Side-chain changes in a minibinder against an archaeal VapC toxin

The binder covered a mostly helical surface, part hydrophobic and part charged, on a type II toxin-antitoxin VapC family toxin from a Thorarchaeota archaeon. Every effect reported here was inferred by comparing computationally predicted complexes, so neither structures nor outcomes were measured.

Target sequence: MKPVCLDTTLLVDLERGIPSAKEEIERLLTESYRLSTTTINIFEMAFGAHKSRKTKQNIKALMALTEDLDLWDFDLKSGFLAGELLHKLELKGTSIGFRDVFIASIAITRGCNRIVTSNVKDFKRIPGIIPIPYGQT

Starting binder, 73 residues: HNFTPEQERIYRLLKPLLIVAKLQFGGDDDDDPEIRRKRREYKAFLLRIAVNLLGMTPEEFQELWREYVGDGD

In silico complex, binder last:
Amino acid sequence: MKPVCLDTTLLVDLERGIPSAKEEIERLLTESYRLSTTTINIFEMAFGAHKSRKTKQNIKALMALTEDLDLWDFDLKSGFLAGELLHKLELKGTSIGFRDVFIASIAITRGCNRIVTSNVKDFKRIPGIIPIPYGQT
Amino acid sequence: HNFTPEQERIYRLLKPLLIVAKLQFGGDDDDDPEIRRKRREYKAFLLRIAVNLLGMTPEEFQELWREYVGDGD
Repeated sequence: MKPVCLDTTLLVDLERGIPSAKEEIERLLTESYRLSTTTINIFEMAFGAHKSRKTKQNIKALMALTEDLDLWDFDLKSGFLAGELLHKLELKGTSIGFRDVFIASIAITRGCNRIVTSNVKDFKRIPGIIPIPYGQT
Repeated sequence: HNFTPEQERIYRLLKPLLIVAKLQFGGDDDDDPEIRRKRREYKAFLLRIAVNLLGMTPEEFQELWREYVGDGD
């Protein structure tokens, strides 16, 4: 089974019942992808849940949603790769956020080059990453 | 059910999605037309996964829906 990394945008849209997110999950499962995400994505969703009016409910939904995903840590190996990758991107004059580089580096160290996201432009600039849009974005 | 390893992963994912459906679209808001519509659409999405990927019958899925989300139509 091929891994695919689910970015925060997809996970949030799935929780909200956005049709394109549901359709993408169904497509990935039908094509026998293994669904994965990173602890960076969990951080973003947990931060968003704490900012919301329904903190306890949103945390419970987050924990339920990610319980059986392959969950990848930002570990020592991905930390070293992230530093190298960010430096290379800076030498090319690429302005890119730390979160994008952290997520990409975690995925790459797990042998995953596919990231499902609405932030296609950002991830497209990271070498070795194939961003997969869902819906019109 | 005698699930393959892949089907077991899908089934384990089905349960969290049922909980999401309960928390986001279930409960006492049955009178809100938008909530009812979103609940029906989420139920249809999960039904397709259950039937097409797991080989469940619609009746088996309806029991699972009732258990996690509550009484449906």

The binder's first helix ran from target Met1 past Leu29 and Leu14 to the stretch from Lys60 to Asp68. Its second helix lay along target Lys22 to Thr30. All changes were made in the binder, and each variant was compared with the parent, the best design up to that point.

1. Valine 20 was changed to lysine, phenylalanine 25 to arginine and tyrosine 42 to tryptophan. Val20 had rested against target Glu15, and Phe25 had grazed Glu15, Arg16 and Gly17. Tyr42 had hydrogen-bonded to the target's Leu14 backbone and lain against Gly17 and Lys22. The result was a predicted loss, and the binder could not be placed reliably. Tryptophan lacks tyrosine's hydroxyl, which may have mattered, but either new charge could also have contributed.

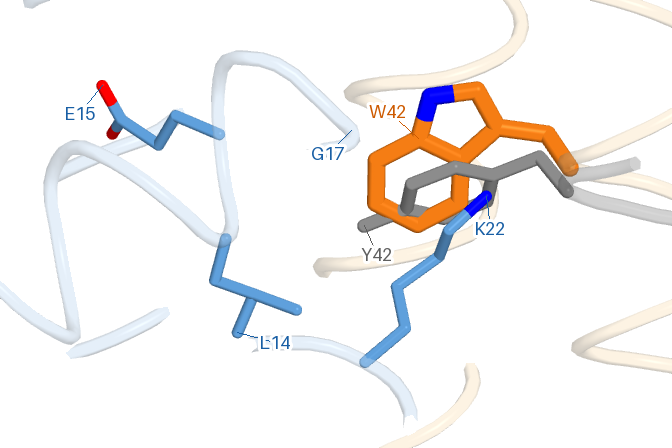
Tyrosine 42 to tryptophan near target Leu14, Glu15, Gly17 and Lys22, with the old side chain gray, the new one orange and target residues blue. These views use one predicted model apiece and draw its polar contacts as dashes; the text goes by what most predictions agree on, which may be fewer bonds.

2. This variant changed lysine 38 to methionine, valine 51 to isoleucine and leucine 53 to histidine. Only Leu53 had made consistent contact, with target Leu29 and Thr30. The changes were predicted to strengthen binding, and the variant became the parent. His53 kept the same partners, Met38 brushed target Arg16, and Ile51 stayed off the interface. Binder Phe45 reached target Glu26 and Ile49 reached Leu29, although Glu6 lost its hydrogen bond to target Ser32 and Arg12 its salt bridge to Asp68. The second helix may have settled more closely, but no single change could be credited.

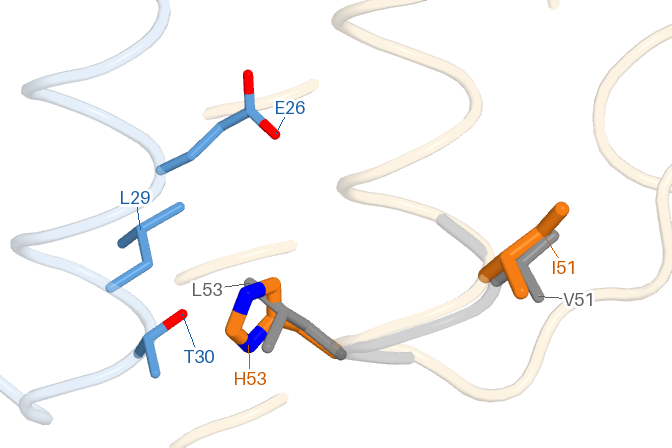
Leucine 53 to histidine and valine 51 to isoleucine, with target Glu26, Leu29 and Thr30.

3. Leucine 13, which had sat against target Leu29, was changed to phenylalanine. Predicted binding was essentially unchanged, and the parent was kept. The ring met target Ile25, Leu35 and Leu69 instead, while binder Arg9 left target Met1. This hydrophobic patch apparently had room for a larger side chain.

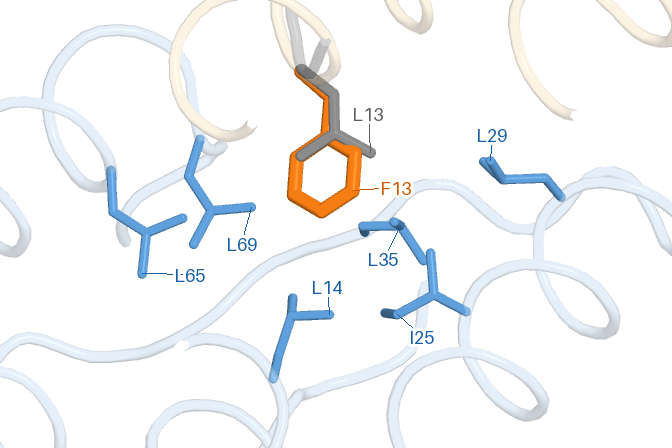
Leucine 13 to phenylalanine among target Leu14, Ile25, Leu29, Leu35, Leu65 and Leu69.

4. Glutamate 6 was changed to aspartate, leucine 17 to lysine and valine 20 to alanine. The original residues had touched target Met1, Leu14 and Glu15, respectively. A large predicted loss followed, with no dependable binding position. Placing a charge against hydrophobic Leu14 was a plausible cause, though shortening the other side chains may have added to it.

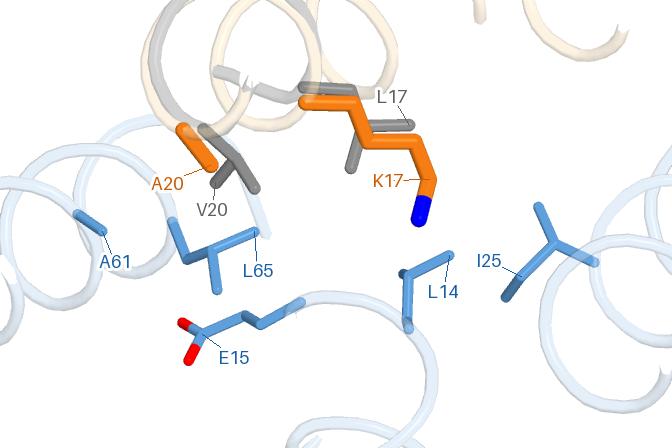
Valine 20 to alanine and leucine 17 to lysine, laid onto the parent's pose beside target Leu14, Glu15, Ile25, Ala61 and Leu65.

5. The changes were glutamine 24 to asparagine, tyrosine 42 to phenylalanine and isoleucine 49 to tyrosine. Gln24 had skimmed target Glu15, Asn58 and Ala61, Tyr42 had bonded to the Leu14 backbone, and Ile49 had adjoined Leu29. Binding was predicted to weaken sharply, and the arrangement of the complex became uncertain. Phenylalanine could not supply the hydrogen bond, and the bulkier Tyr49 may have crowded target Leu29.

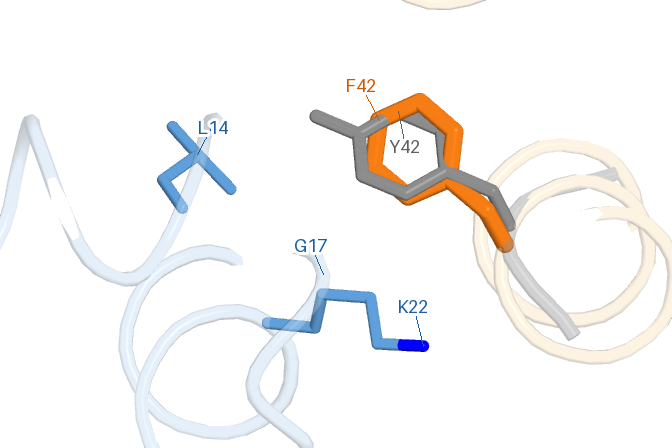
Tyrosine 42 to phenylalanine, laid onto the parent's pose beside target Leu14, Gly17 and Lys22.

6. Glutamate 6 was changed to alanine, proline 16 to lysine and leucine 17 to threonine. Glu6 had contacted target Met1, Pro16 had covered Ala64, Leu65 and Asp68, and Leu17 had met Leu14. Together they gave a predicted loss. Lys16 formed a salt bridge with target Glu67, and binder Arg12 regained its bridge to Asp68. However, Ala6 only grazed target Met1, Thr17 fell out of contact, and binder Leu13 left target Leu29. The lost hydrophobic packing may have outweighed the new charge pairs.

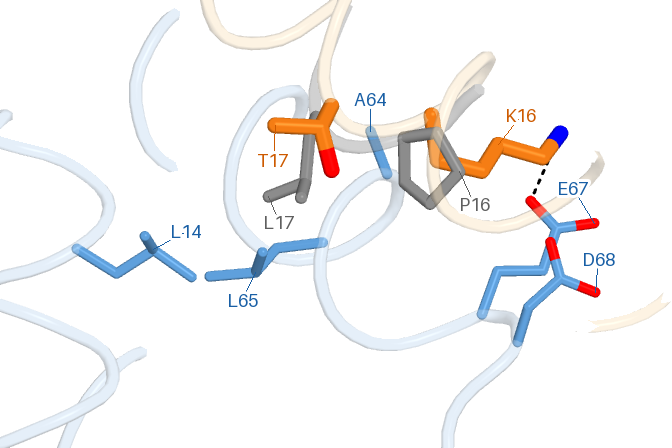
Proline 16 to lysine and leucine 17 to threonine, with target Leu14, Ala64, Leu65, Glu67 and Asp68.

7. This variant changed histidine 1 to arginine, methionine 38 to lysine and histidine 53 to leucine. His1 had been clear of the target, Met38 had brushed Arg16, and His53 had lain against Leu29 and Thr30. It was predicted to weaken binding. The new residues behaved much like the old. Binder Glu6 recovered its bond to target Ser32, while Phe45 and Ile49 gave up the contacts gained in variant 2. These offsetting shifts did not clearly explain the outcome.

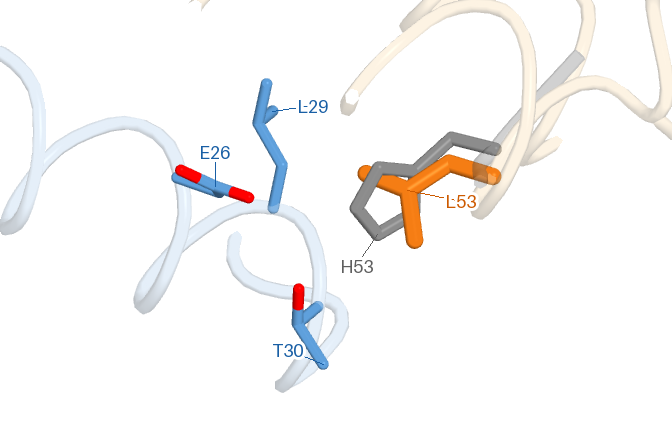
Histidine 53 to leucine beside target Glu26, Leu29 and Thr30.

8. Leucine 13 was changed to tyrosine, aspartate 30 to glutamine and phenylalanine 45 to isoleucine. Leu13 had touched target Leu29, the loop residue Asp30 had no regular partner, and Phe45 had spanned target Leu14, Lys22, Ile25 and Glu26. The predicted loss was large, and no reliable complex emerged. Since position 13 had tolerated phenylalanine, ring size alone was an unlikely cause. Burying a hydroxyl there, or removing the broad ring at 45, seemed more likely.

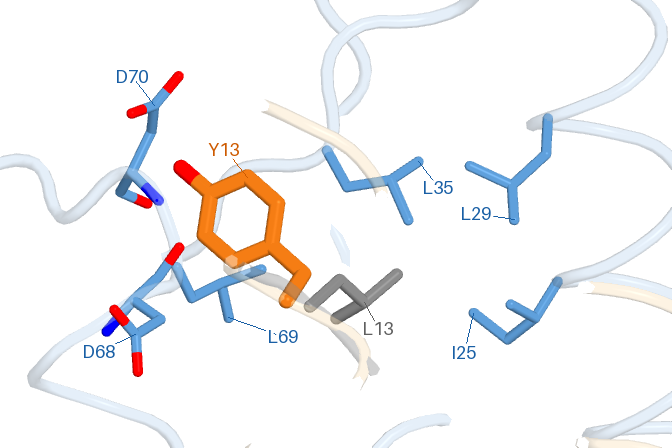
Leucine 13 to tyrosine, laid onto the parent's pose near target Ile25, Leu29, Leu35, Asp68, Leu69 and Asp70.

9. The changes were leucine 17 to phenylalanine, phenylalanine 25 to tyrosine and glutamate 41 to glutamine. Leu17 had rested against target Leu14, whereas Phe25 had only skirted Glu15 to Gly17, and Glu41 had grazed Lys22. They were predicted to weaken binding greatly, leaving the binder's position unresolved. The space beside target Leu14 may have been too tight for a ring, although that change was not tested alone.

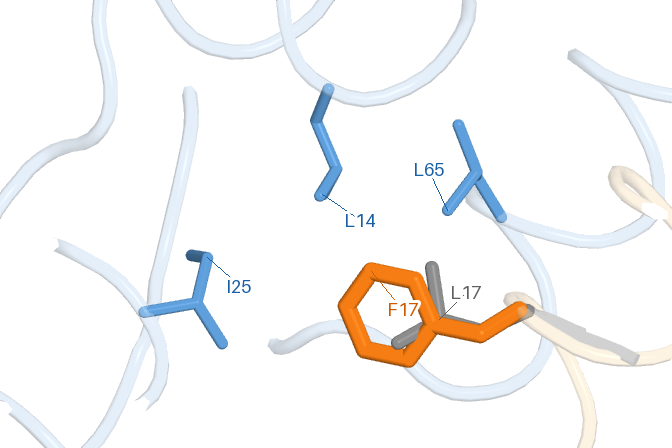
Leucine 17 to phenylalanine, laid onto the parent's pose near target Leu14, Ile25 and Leu65.

10. Arginine 48, which had formed a salt bridge with target Glu26, was changed to tyrosine. This change alone produced a large predicted loss, with no trustworthy placement of the binder. A neutral ring cannot pair charges with glutamate, so the salt bridge was probably an important anchor for the second helix.

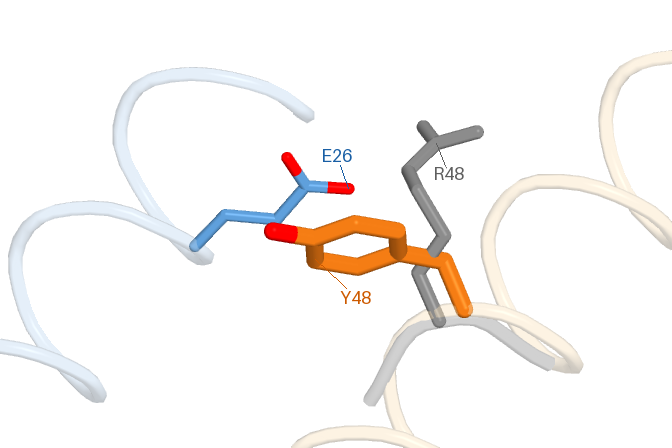
Arginine 48 to tyrosine opposite target Glu26.

11. Glutamate 6 was changed to serine, glutamate 41 to asparagine and tyrosine 42 to phenylalanine. Glu6 had met target Met1, Glu41 had lightly touched Lys22, and Tyr42 had bonded to the Leu14 backbone. Binding was predicted to weaken markedly, and the docking was uncertain. As in variants 1 and 5, the Tyr42 hydroxyl was missing, which suggested a role for its hydrogen bond without isolating it.

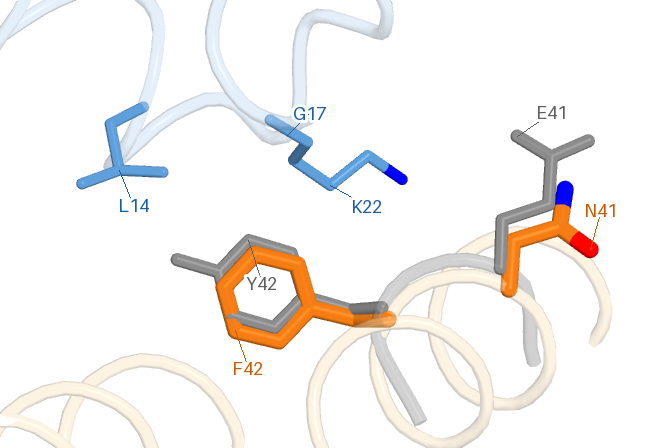
Tyrosine 42 to phenylalanine and glutamate 41 to asparagine, with target Leu14, Gly17 and Lys22.

12. Glutamine 24, in glancing contact with target Glu15, Asn58 and Ala61, was changed to asparagine. There was no appreciable predicted gain or loss, and the parent remained. Asn24 hydrogen-bonded to target Gln57 and the Glu15 backbone, perhaps merely replacing bonds to water. The loss in variant 5 therefore more likely arose at position 42 or 49.

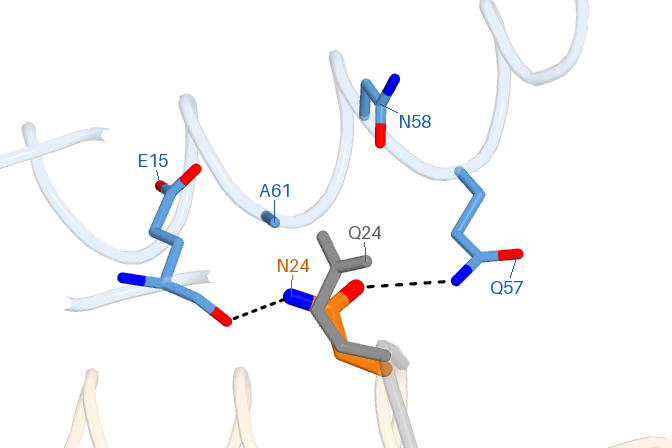
Glutamine 24 to asparagine among target Glu15, Gln57, Asn58 and Ala61.

13. This variant changed arginine 9 to threonine, aspartate 30 to glutamate and histidine 53 to isoleucine. Arg9 had lain against target Met1, Asp30 had been off the interface, and His53 had covered Leu29 and Thr30. The outcome was a large predicted loss, without a credible pose. Threonine and isoleucine both branch close to the backbone and may have fitted these helical sites poorly, but the cause remained open.

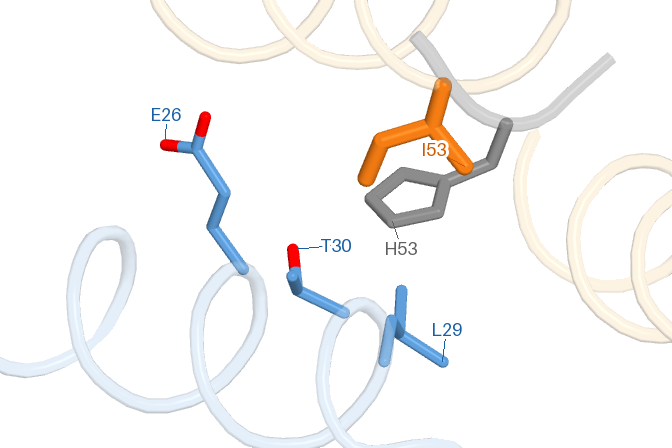
Histidine 53 to isoleucine beside target Glu26, Leu29 and Thr30.

14. Proline 16, which had covered target Ala64, Leu65 and Asp68, was changed to lysine. The predicted gain was large, and this variant became the parent. Lys16 retained Ala64 and formed salt bridges with target Glu67 and Asp68. Binder Arg12 again paired with Asp68 and Leu23 reached target Gln57, though Arg9 left Met1. A long, positive side chain evidently suited this acidic patch, and removing proline may also have steadied the helix. The loss in variant 6 thus pointed to its changes at 6 or 17.

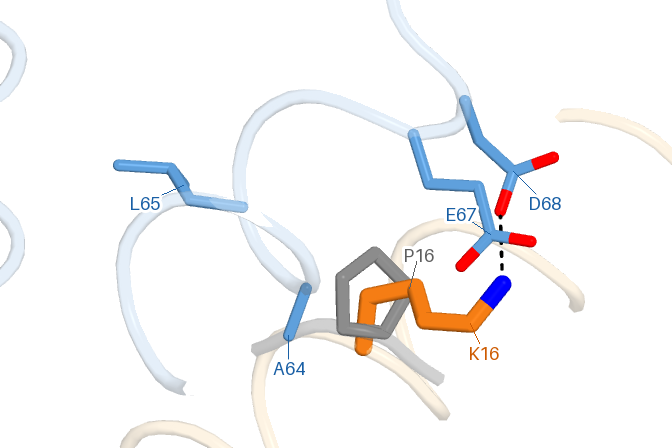
Proline 16 to lysine beside target Ala64, Leu65, Glu67 and Asp68.

15. Leucine 13 was changed to phenylalanine, methionine 38 to lysine and histidine 53 to leucine. Leu13 had touched target Leu29, Met38 had skimmed Arg16, and His53 had met Leu29 and Thr30. The set was predicted to strengthen binding and was carried forward. Phe13 contacted target Leu29, Leu35 and Leu69, while Lys38 and Leu53 kept their predecessors' partners. The contacts of binder Glu6, Phe45 and Ile49 shifted as in variant 7. Fuller hydrophobic packing may have helped, but Phe13 had been neutral in variant 3 and the other changes had been part of a loss in variant 7. The benefit may have depended on the combination or on Lys16.

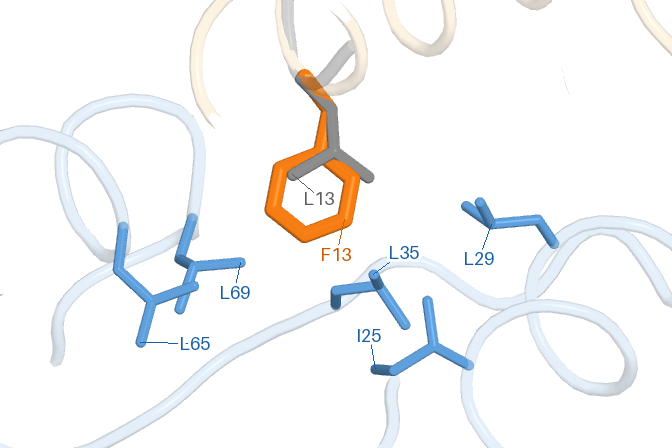
Leucine 13 to phenylalanine among target Ile25, Leu29, Leu35, Leu65 and Leu69.

16. The changes were lysine 16 to asparagine, glutamine 24 to isoleucine and leucine 47 to lysine. Lys16 had bridged target Glu67 and Asp68, Gln24 had grazed Glu15, Gln57, Asn58 and Ala61, and Leu47 had no lasting contact. A predicted loss resulted, so the parent stood. Asn16 kept Ala64 but offered only a hydrogen bond to Asp68, and binder Leu17 left target Leu14. Ile24 remained marginal and Lys47 stayed off the interface. Loss of the salt bridges was the likeliest reason.

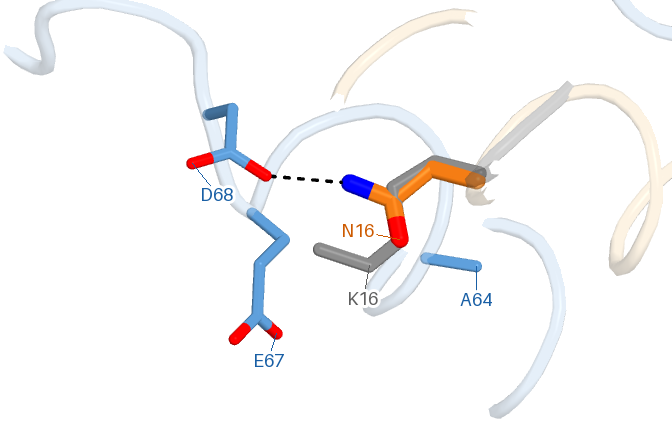
Lysine 16 to asparagine beside target Ala64, Glu67 and Asp68.

Variant 15 was the best design overall, with a confidently modelled interface and a large predicted gain over the start. Its net changes were leucine 13 to phenylalanine, proline 16 to lysine and valine 51 to isoleucine.

Final binder: HNFTPEQERIYRFLKKLLIVAKLQFGGDDDDDPEIRRKRREYKAFLLRIAINLLGMTPEEFQELWREYVGDGD

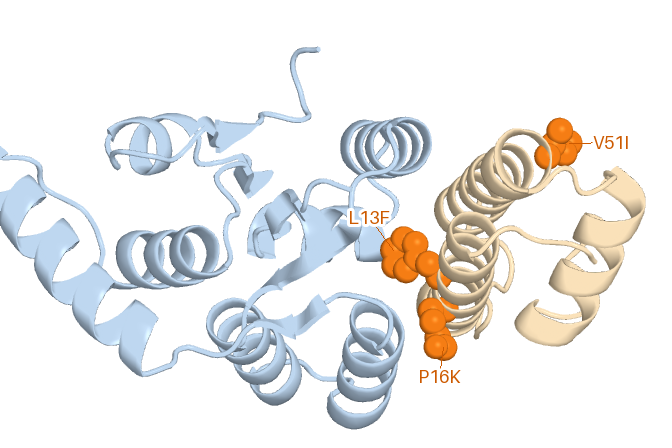
The final complex, with the target pale blue, the binder pale orange and side chains that differ from the start as orange spheres.

The predictions favored a hydrophobic center flanked by positive charges. The clearest evidence, from single changes, was for binder Lys16 opposite target Glu67 and Asp68, and for Arg48 opposite Glu26. Binder Arg12 also paired with target Asp68. Between these sites, the preferred design placed phenylalanine at 13 against target Leu29, Leu35 and Leu69, leucine at 17 against Leu14, and phenylalanine at 45 across Leu14, Lys22 and Ile25. Binder Tyr42 bonded to the target's Leu14 backbone, and either leucine or histidine at 53 could cover Leu29 and Thr30.

The predictions argued against proline at 16 and tyrosine at 48. Less directly, because several changes came together, they disfavored polar or aromatic residues at 17, loss of the Tyr42 hydroxyl, and a smaller side chain at 45. Adding hydrogen bonds at position 24 brought no predicted advantage.